The starting design was a nanobody of 123 residues, set against an R3H domain-containing protein from Pasteurellaceae. It met a mostly helical surface with its long CDR3 loop and one face of its framework, while CDR1 and CDR2 added contacts along the edge. Nothing was tested at the bench: the structures and every effect on binding were computed.

Target sequence, possibly a single domain: MNKALSVMTELSRLPISTQRRFIHEIAREFSQGKIPLHSSILPRYDELNHNEKRTFYFVLMEHMEKDDVGRSLIK

Starting nanobody: QVQLQESGGGLVQAGGSLRLSCAASERLSSIEYVGWFRQAPGREREFLAQIRGRDGGTYYAESVKDRTTISRDNAKNTVYLEMNNLNADDTGIYFCAAIVRRPSRGGRLVAYWGQGTQVTVSS

The predicted pose of the binder on its target:
């Protein structure tokens, strides 16, 4: 969680529109059974291994459900 | 929205096996994915396995794939995790989580987590 949490924190500091672009990109790939290996939007995402990326995705989607402004309303 | 309840945890002998259940409050076919995770004290939550609700397709973390099976029973709305050849490093709280597409939110994907079940592996 420390590494994934640090990357999540960095995401939360980006402009809301940038956060939305990142989330949309990840969700699209995941719905196709994929998780991208790289992100130009959040370079520290590349530091996560595959397992950590899947954990990161589930945690990110959980934050969207809690409806924190800008995170749960992306689409 | 989606309620998830894990069960089947407890004390297990090293070399033994576990079989955990995750009962869902909605039909599994309407849930995009159900995943299993675990968290040892002082460590990150770790992905173990997931199963796609639509067709039952599975994906496993490489570190556990040789001894882990995720499966489901659609009639019982339940997803299972079996793990063999347990050792002390498998001790932790095991969680299931569901990814659900919410039509009321423009088809967005959201996650729901269970409360977790403790697994303790003894010598």
């Amino acid at each position: 969680m420390n590494k994934a949490l640090s990357v999540m924190t960095e995401l939360s500091r980006l402009p809301i529109s940038t956060q939305r672009r990142f989330i949309h990109e990840i969700a699209r790939e995941f719905s196709q059974g994929k998780i991208p290996l790289h992100s130009s939007i959040l370079p520290r995402y590349d530091e996560l291994n595959h397992n950590e990326k899947r954990t990161f995705y589930f945690v990110l989607m959980e934050h969207m459900e809690k409806d924190d402004v800008g995170r749960s309303l992306i689409k | 929205q989606v309620q998830l309840q894990e069960s089947g945890g407890g004390l297990v002998q090293a070399g033994g096996s576990l079989r955990l259940s995750c009962a869902a409050s909605e039909r599994l076919s309407s849930i995009e994915y159900v995943g299993w995770f675990r968290q040892a004290p002082g460590r990150e939550r770790e992905f173990l396995a997931q199963i796609r609700g639509r067709d039952g397709g599975t994906y496993y973390a490489e570190s556990v794939k040789d001894r882990t099976t995720i499966s489901r029973d659609n009639a019982k709305n339940t997803v299972y995790l079996e793990m063999n050849n347990l050792n002390a490093d498998d001790t932790g709280i095991y969680f299931c989580a569901a990814i659900v597409r919410r039509p009321s939110r423009g088809g967005r994907l959201v996650a729901y987590w269970g409360q977790g079940t403790q697994v303790t592996v003894s010598s």

Numbering runs sequentially along each chain, without an antibody scheme. Every change was in the nanobody, and each variant was compared with the parent sequence, meaning the best design so far.

The first variant, Tyr59→Pro, replaced a CDR2 ring that lay against the target's Arg54. It was predicted to bind worse, and no reliable complex emerged. Proline probably could not cover the arginine as tyrosine did, and may have distorted the backbone.

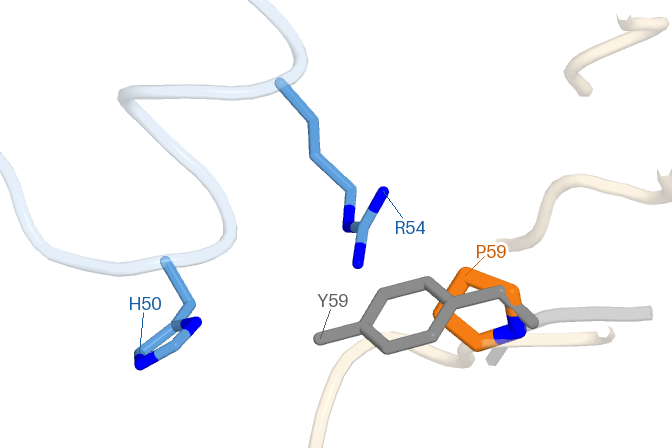
Tyr59→Pro near target His50 and Arg54, with the old side chain gray, the new one orange and target residues blue. The close-ups each come from a single predicted structure, whose polar contacts are dashed; the text follows the consensus of the predictions, so the two can differ.

Tyr33→Phe removed a hydroxyl from a CDR1 residue that rested on the target's Phe30 and hydrogen-bonded to its backbone. The modelled grip loosened. The ring still met Phe30, so the missing hydrogen bond was the likely cost.

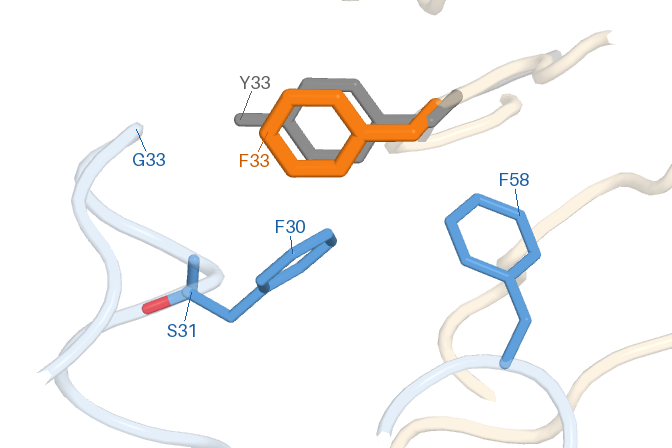
Tyr33→Phe with target Phe30, Ser31, Gly33 and Phe58.

Ala97→Leu, Arg102→Thr, Gly107→Ala and Arg108→His came together in CDR3. On the target, Ala97 had touched Phe58, Arg102 had formed a salt bridge with Glu65, and Arg108 had leaned on Met64 and Leu73; Gly107 had no stable partner. Predicted affinity fell sharply, leaving no dependable pose. Crowding at Phe58 or losing the salt bridge could have contributed.

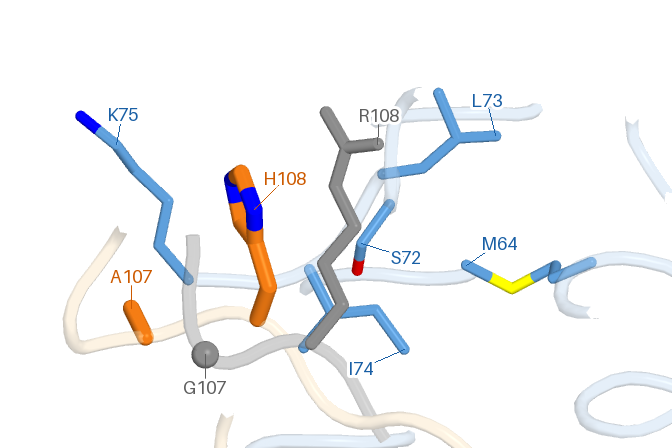
Arg108→His and Gly107→Ala near target Met64, Leu73 and Ile74.

Arg52→Lys and Arg105→Thr altered a CDR2 residue with no lasting target contact and a CDR3 residue that only grazed the target's Lys75. The variant was expected to bind less well, and its placement was uncertain. Such sparse contacts did not explain the loss.

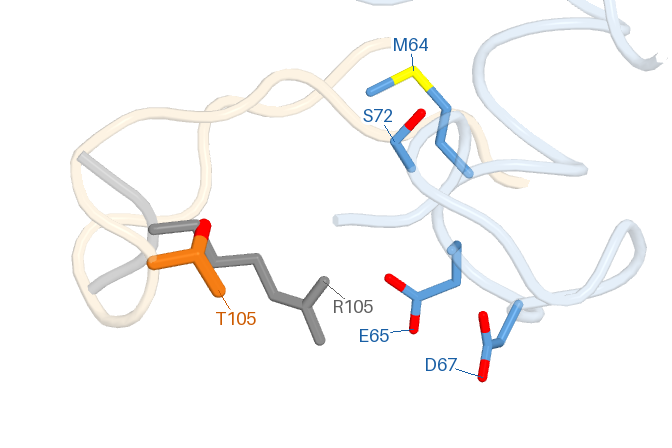
Arg105→Thr near target Met64, Glu65, Asp67 and Ser72.

Another variant combined Tyr33→Lys, Gln50→Tyr, Tyr59→Gln and Ile99→Val. The original residues had covered the target's Phe30, Arg54, Tyr57, Phe58 and Met61, with Gln50 hydrogen-bonding to Arg54. The computed grip weakened greatly, and no convincing arrangement remained. Much of the central packing changed at once, so no single change could be blamed.

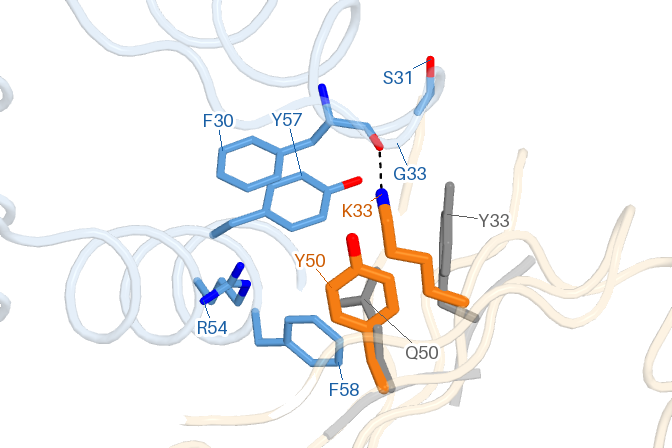
Tyr33→Lys and Gln50→Tyr around target Phe30, Arg54, Tyr57 and Phe58.

Ile99→Leu shifted a branch in the CDR3 side chain that nestled against the target's Tyr57, Phe58 and Met61. Predicted affinity declined. Leucine kept those neighbours and also reached target Phe30, so the contacts alone offered no explanation.

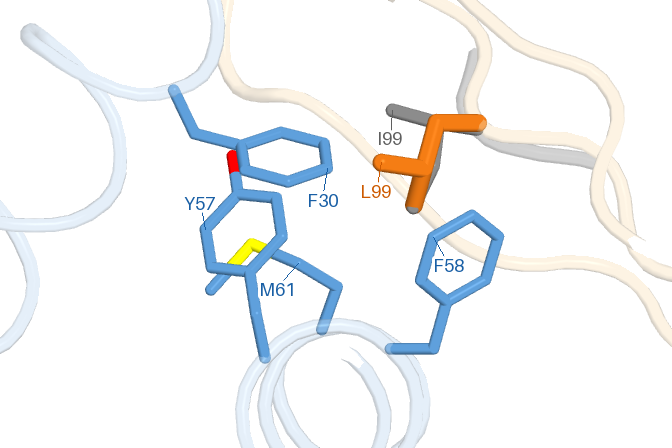
Ile99→Leu among target Phe30, Tyr57, Phe58 and Met61.

Gly35→Pro, Tyr59→Arg, Arg101→Ala and Ala111→Lys arrived as a set. Gly35 and Arg101 had brushed the target's Phe58 and Ser31 respectively, Tyr59 had covered its Arg54, and Ala111 had sat against its Met61 and Glu62. Binding was predicted to be much worse, with no settled pose. Placing an arginine beside Arg54 and a long lysine in alanine's space were both plausible liabilities.

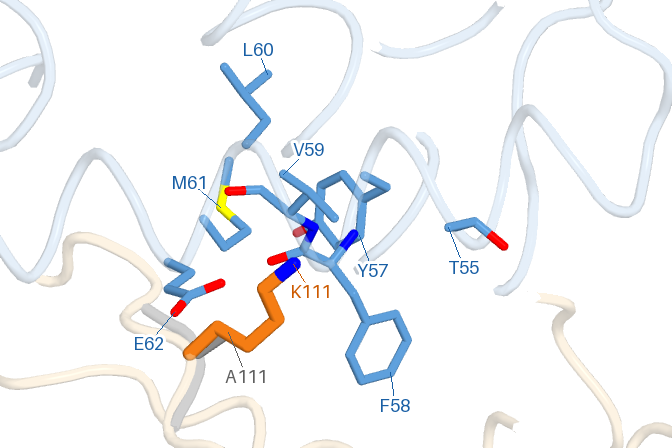
Ala111→Lys, overlaid on the parent's pose, near target Phe58, Met61 and Glu62.

Gly107→Arg added a large, charged side chain at a CDR3 position with no regular target contact. The modelled hold slackened and the complex became uncertain. Contacts gave no reason, though the loop may have needed glycine's flexibility.

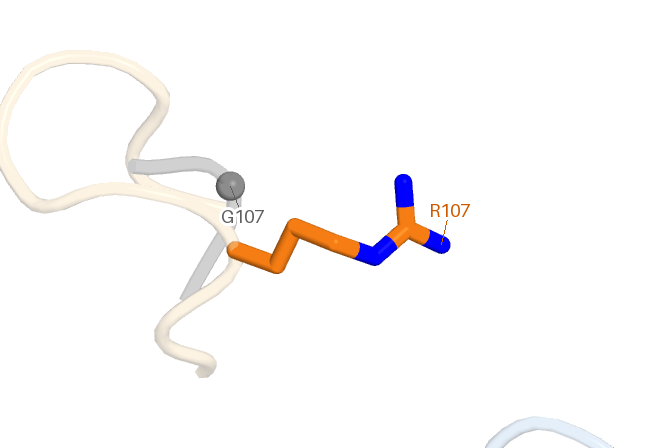
Gly107→Arg, with no target residue close enough to draw.

Leu109→Ala shortened a CDR3 side chain that lightly touched the target's Ala27, Tyr57, Met61 and Met64. Computed affinity dropped. Alanine packed against Met61, and the nanobody's Glu32 gained contact with target Ser31, but these apparently did not make up for the leucine.

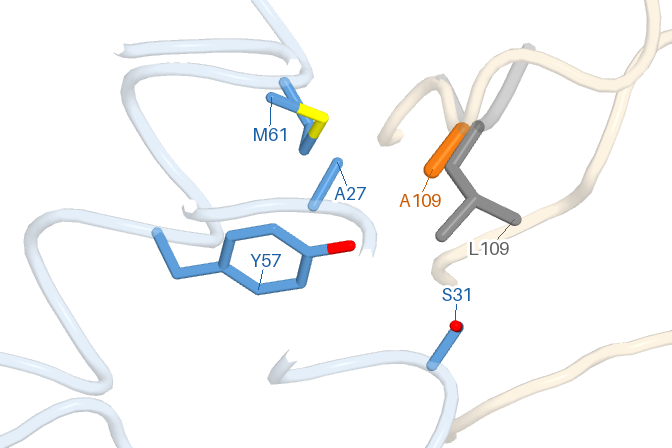
Leu109→Ala with target Ala27, Ser31, Tyr57 and Met61.

Ala111→Met lengthened the small residue lying against the target's Met61 and Glu62. This variant was predicted to bind far worse and could not be placed reliably. Methionine is flexible and hydrophobic, so the likeliest problem was lack of room.

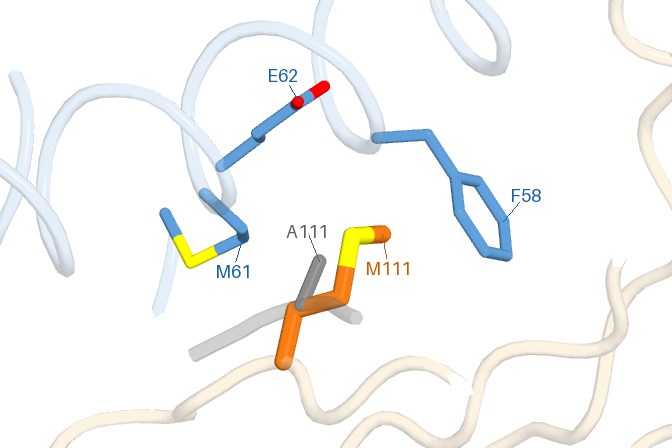
Ala111→Met beside target Phe58, Met61 and Glu62.

Gly57→Ser changed a CDR2 position that made no consistent contact with the target. The expected grip loosened, without a trustworthy pose. Nothing at the interface accounted for this, although glycine allows backbone angles that serine resists.

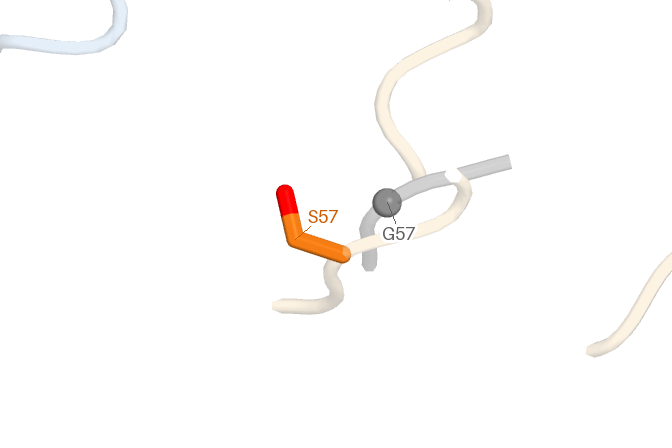
Gly57→Ser, with no target residue near enough to show.

Tyr33→Arg, Gly35→Leu, Gly106→Ala and Arg108→Asn were tried together. Tyr33 had engaged the target's Phe30, Gly35 had skimmed its Phe58, Arg108 had rested on its Met64 and Leu73, and Gly106 had no steady partner. Predicted affinity fell steeply, and no clear complex formed. Losing the ring and adding bulk near Phe58 may both have hurt.

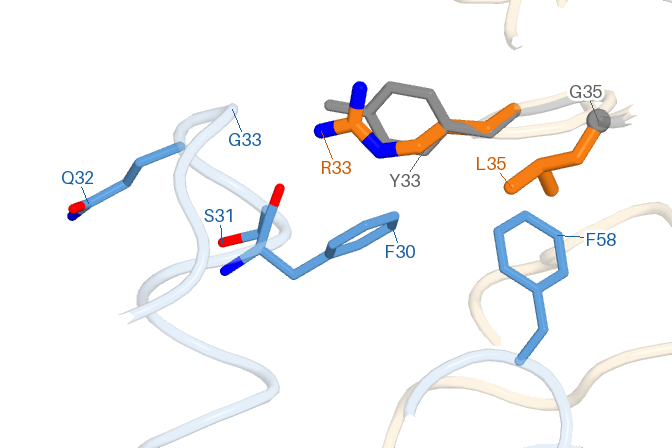
Tyr33→Arg and Gly35→Leu, overlaid on the parent's pose, near target Phe30, Gly33 and Phe58.

Ala111→Glu put an acid where alanine had touched the target's Met61 and Glu62. Modelled binding was much worse, again with no dependable placement. Repulsion from Glu62 was possible, but since neutral methionine had also fared badly, size was the simpler inference.

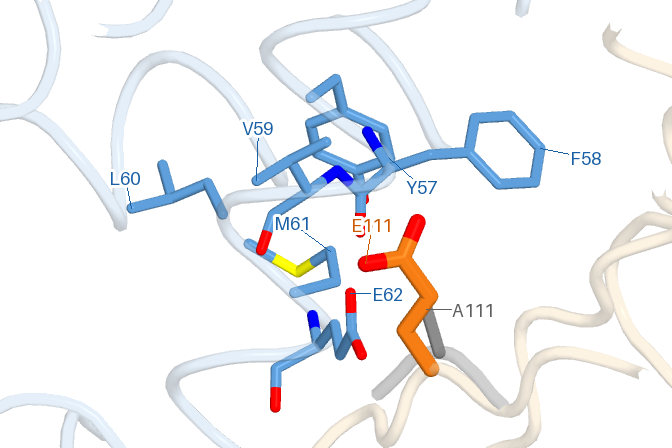
Ala111→Glu, overlaid on the parent's pose, near target Phe58, Met61 and Glu62.

Tyr33→Val exchanged the ring that packed and hydrogen-bonded at the target's Phe30 for a short, branched side chain. The predicted grip weakened and the pose became doubtful. Valine could not supply the hydrogen bond and probably covered less of Phe30.

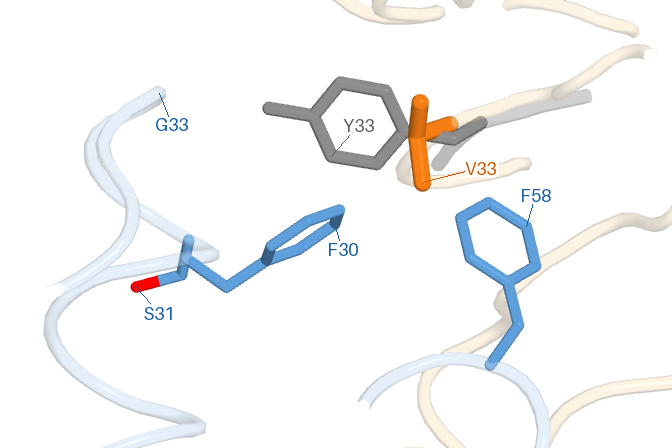
Tyr33→Val with target Phe30, Ser31, Gly33 and Phe58.

Ile99→Leu was then paired with Arg108→Ile. Ile99 had met the target's Tyr57, Phe58 and Met61, and Arg108 its Met64 and Leu73. Predicted affinity rose greatly, and this variant became the parent sequence. Leu99 lay against target Tyr57 and Phe58, while Ile108 found different partners, Ala27 and Ile74. Because Leu99 alone had lost ground, the gain pointed to Ile108, at least alongside Leu99; a compact hydrophobic side chain probably suited that nonpolar patch better than arginine.

The rest of the interface shifted too. The nanobody's Glu44 and Arg101 gained hydrogen bonds to the backbone of target Ala4 and Ser31 respectively. Its Tyr33 lost both the packing and the hydrogen bond at target Phe30, and its Trp113 lost a hydrogen bond to Glu62.

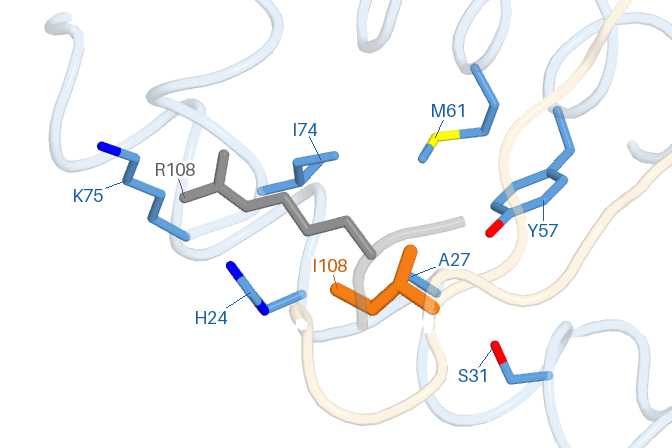
Arg108→Ile with target His24, Ala27, Tyr57 and Ile74.

On this new parent came Tyr33→Phe, Ser104→Asp, Arg105→Thr and Leu109→Pro. Tyr33 now only brushed the target's Phe30 and Gly33, Ser104 had no firm contact, and Arg105 grazed target Lys75. Leu109 packed against target Ser31 and Tyr57 and hydrogen-bonded to both through its backbone. The variant was predicted to bind better, and all four changes were carried forward.

Phe33 restored packing on target Phe30, Thr105 settled against Ile74, and Asp104 came lightly within reach of the oppositely charged Lys75. Pro109 touched the target only faintly but may have stiffened the loop. Elsewhere, the nanobody's Arg52 replaced Arg101 in bonding to the backbone of target Ser31. No change could be credited alone, though Tyr33→Phe may have been tolerated this time because the tyrosine's hydrogen bond was already gone.

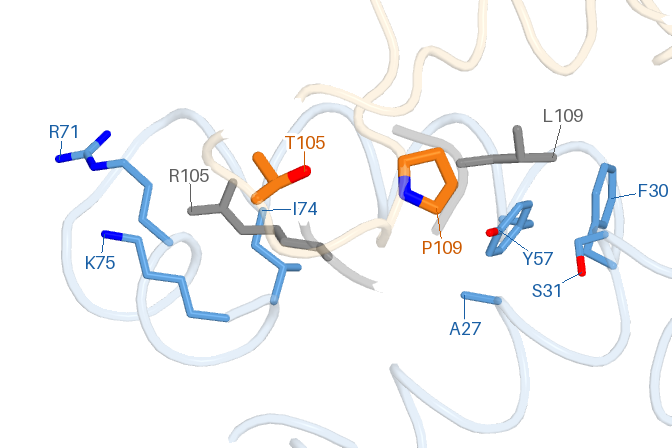
Leu109→Pro and Arg105→Thr near target Ala27, Tyr57, Ile74 and Lys75.

Gly53→Ile added bulk at a CDR2 position with no sustained target contact. The modelled grip tightened, making this the new parent sequence. Ile53 also stayed clear of the target, but the nanobody's nearby Gln50 gained packing against target Arg54. The benefit was presumably indirect, perhaps through the shape of CDR2.

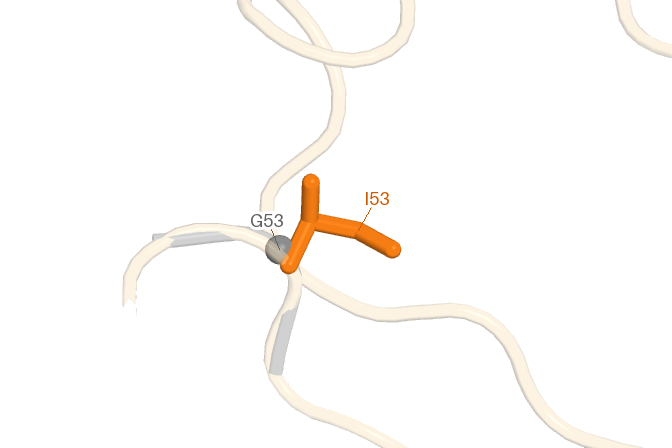
Gly53→Ile, with no target residue within drawing range.

Thr105→Asn and Ala111→Leu followed. Thr105 had rested on the target's Ile74, while Ala111 fitted against its Phe58, Met61 and Glu62 and shared a backbone hydrogen bond with Met61. Computed affinity fell heavily, with no credible pose. Crowding at 111 would match the earlier variants, although the more polar Asn105 may have contributed.

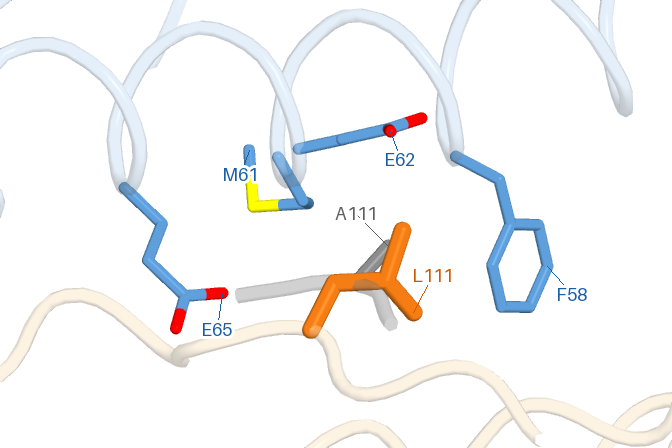
Ala111→Leu beside target Phe58, Met61, Glu62 and Glu65.

Glu32→Ser, Tyr59→Glu, Leu99→Tyr and Ala111→Leu made up another variant. On the target, Glu32 had touched Ser31, Tyr59 had covered Arg54, Leu99 had lain among Phe30, Tyr57, Phe58 and Met61, and Ala111 had hugged the neighbouring stretch of helix. It was predicted to bind far worse, and its position was unresolved. Enlarging both 99 and 111 probably overfilled the centre, though the changes could not be separated.

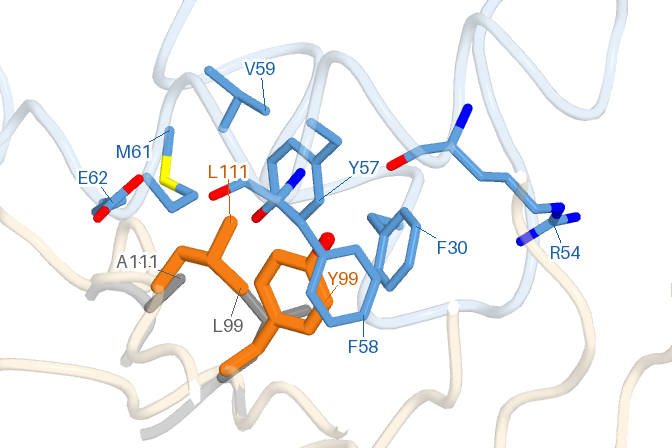
Leu99→Tyr and Ala111→Leu, overlaid on the parent's pose, among target Phe30, Tyr57, Phe58 and Met61.

The best design overall was the Gly53→Ile variant, which also carried Tyr33→Phe, Ile99→Leu, Ser104→Asp, Arg105→Thr, Arg108→Ile and Leu109→Pro. It had a confidently modelled interface and was predicted to bind far better than the starting nanobody.

Its sequence: QVQLQESGGGLVQAGGSLRLSCAASERLSSIEFVGWFRQAPGREREFLAQIRIRDGGTYYAESVKDRTTISRDNAKNTVYLEMNNLNADDTGIYFCAALVRRPDTGGIPVAYWGQGTQVTVSS

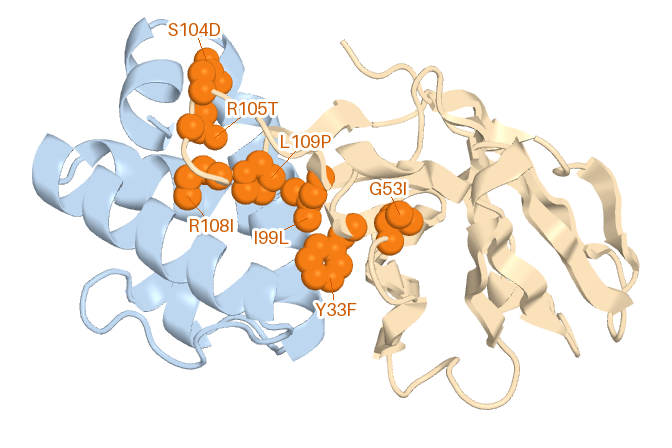
The whole final complex, with the target pale blue, the nanobody pale orange and side chains that differ from the start shown as orange spheres.

For this target, the predictions favored a close hydrophobic fit over Phe30, Tyr57, Phe58 and Met61. The nanobody supplied it with an aromatic ring at 33, leucine at 99, framework Phe37 and Trp113, and small alanines at 97 and 111. The clearest gain came with isoleucine at 108, which ended up against target His24, Ala27 and Ile74. Around this core, the best model surrounded target Arg54 with Phe47, Gln50 and Tyr59, paired target Glu65 with Arg102 and Tyr112, and bonded Glu44 to the backbone at the target's N-terminus.

The predictions most strongly disfavored anything larger than alanine at 111. Variants that removed the ring at 33 or 59 also lost ground, as did those replacing Gly57 or Gly107, despite those glycines lying off the interface. Context mattered as well: Phe33 and Leu99 each lowered predicted binding alone, yet both belonged to the best design.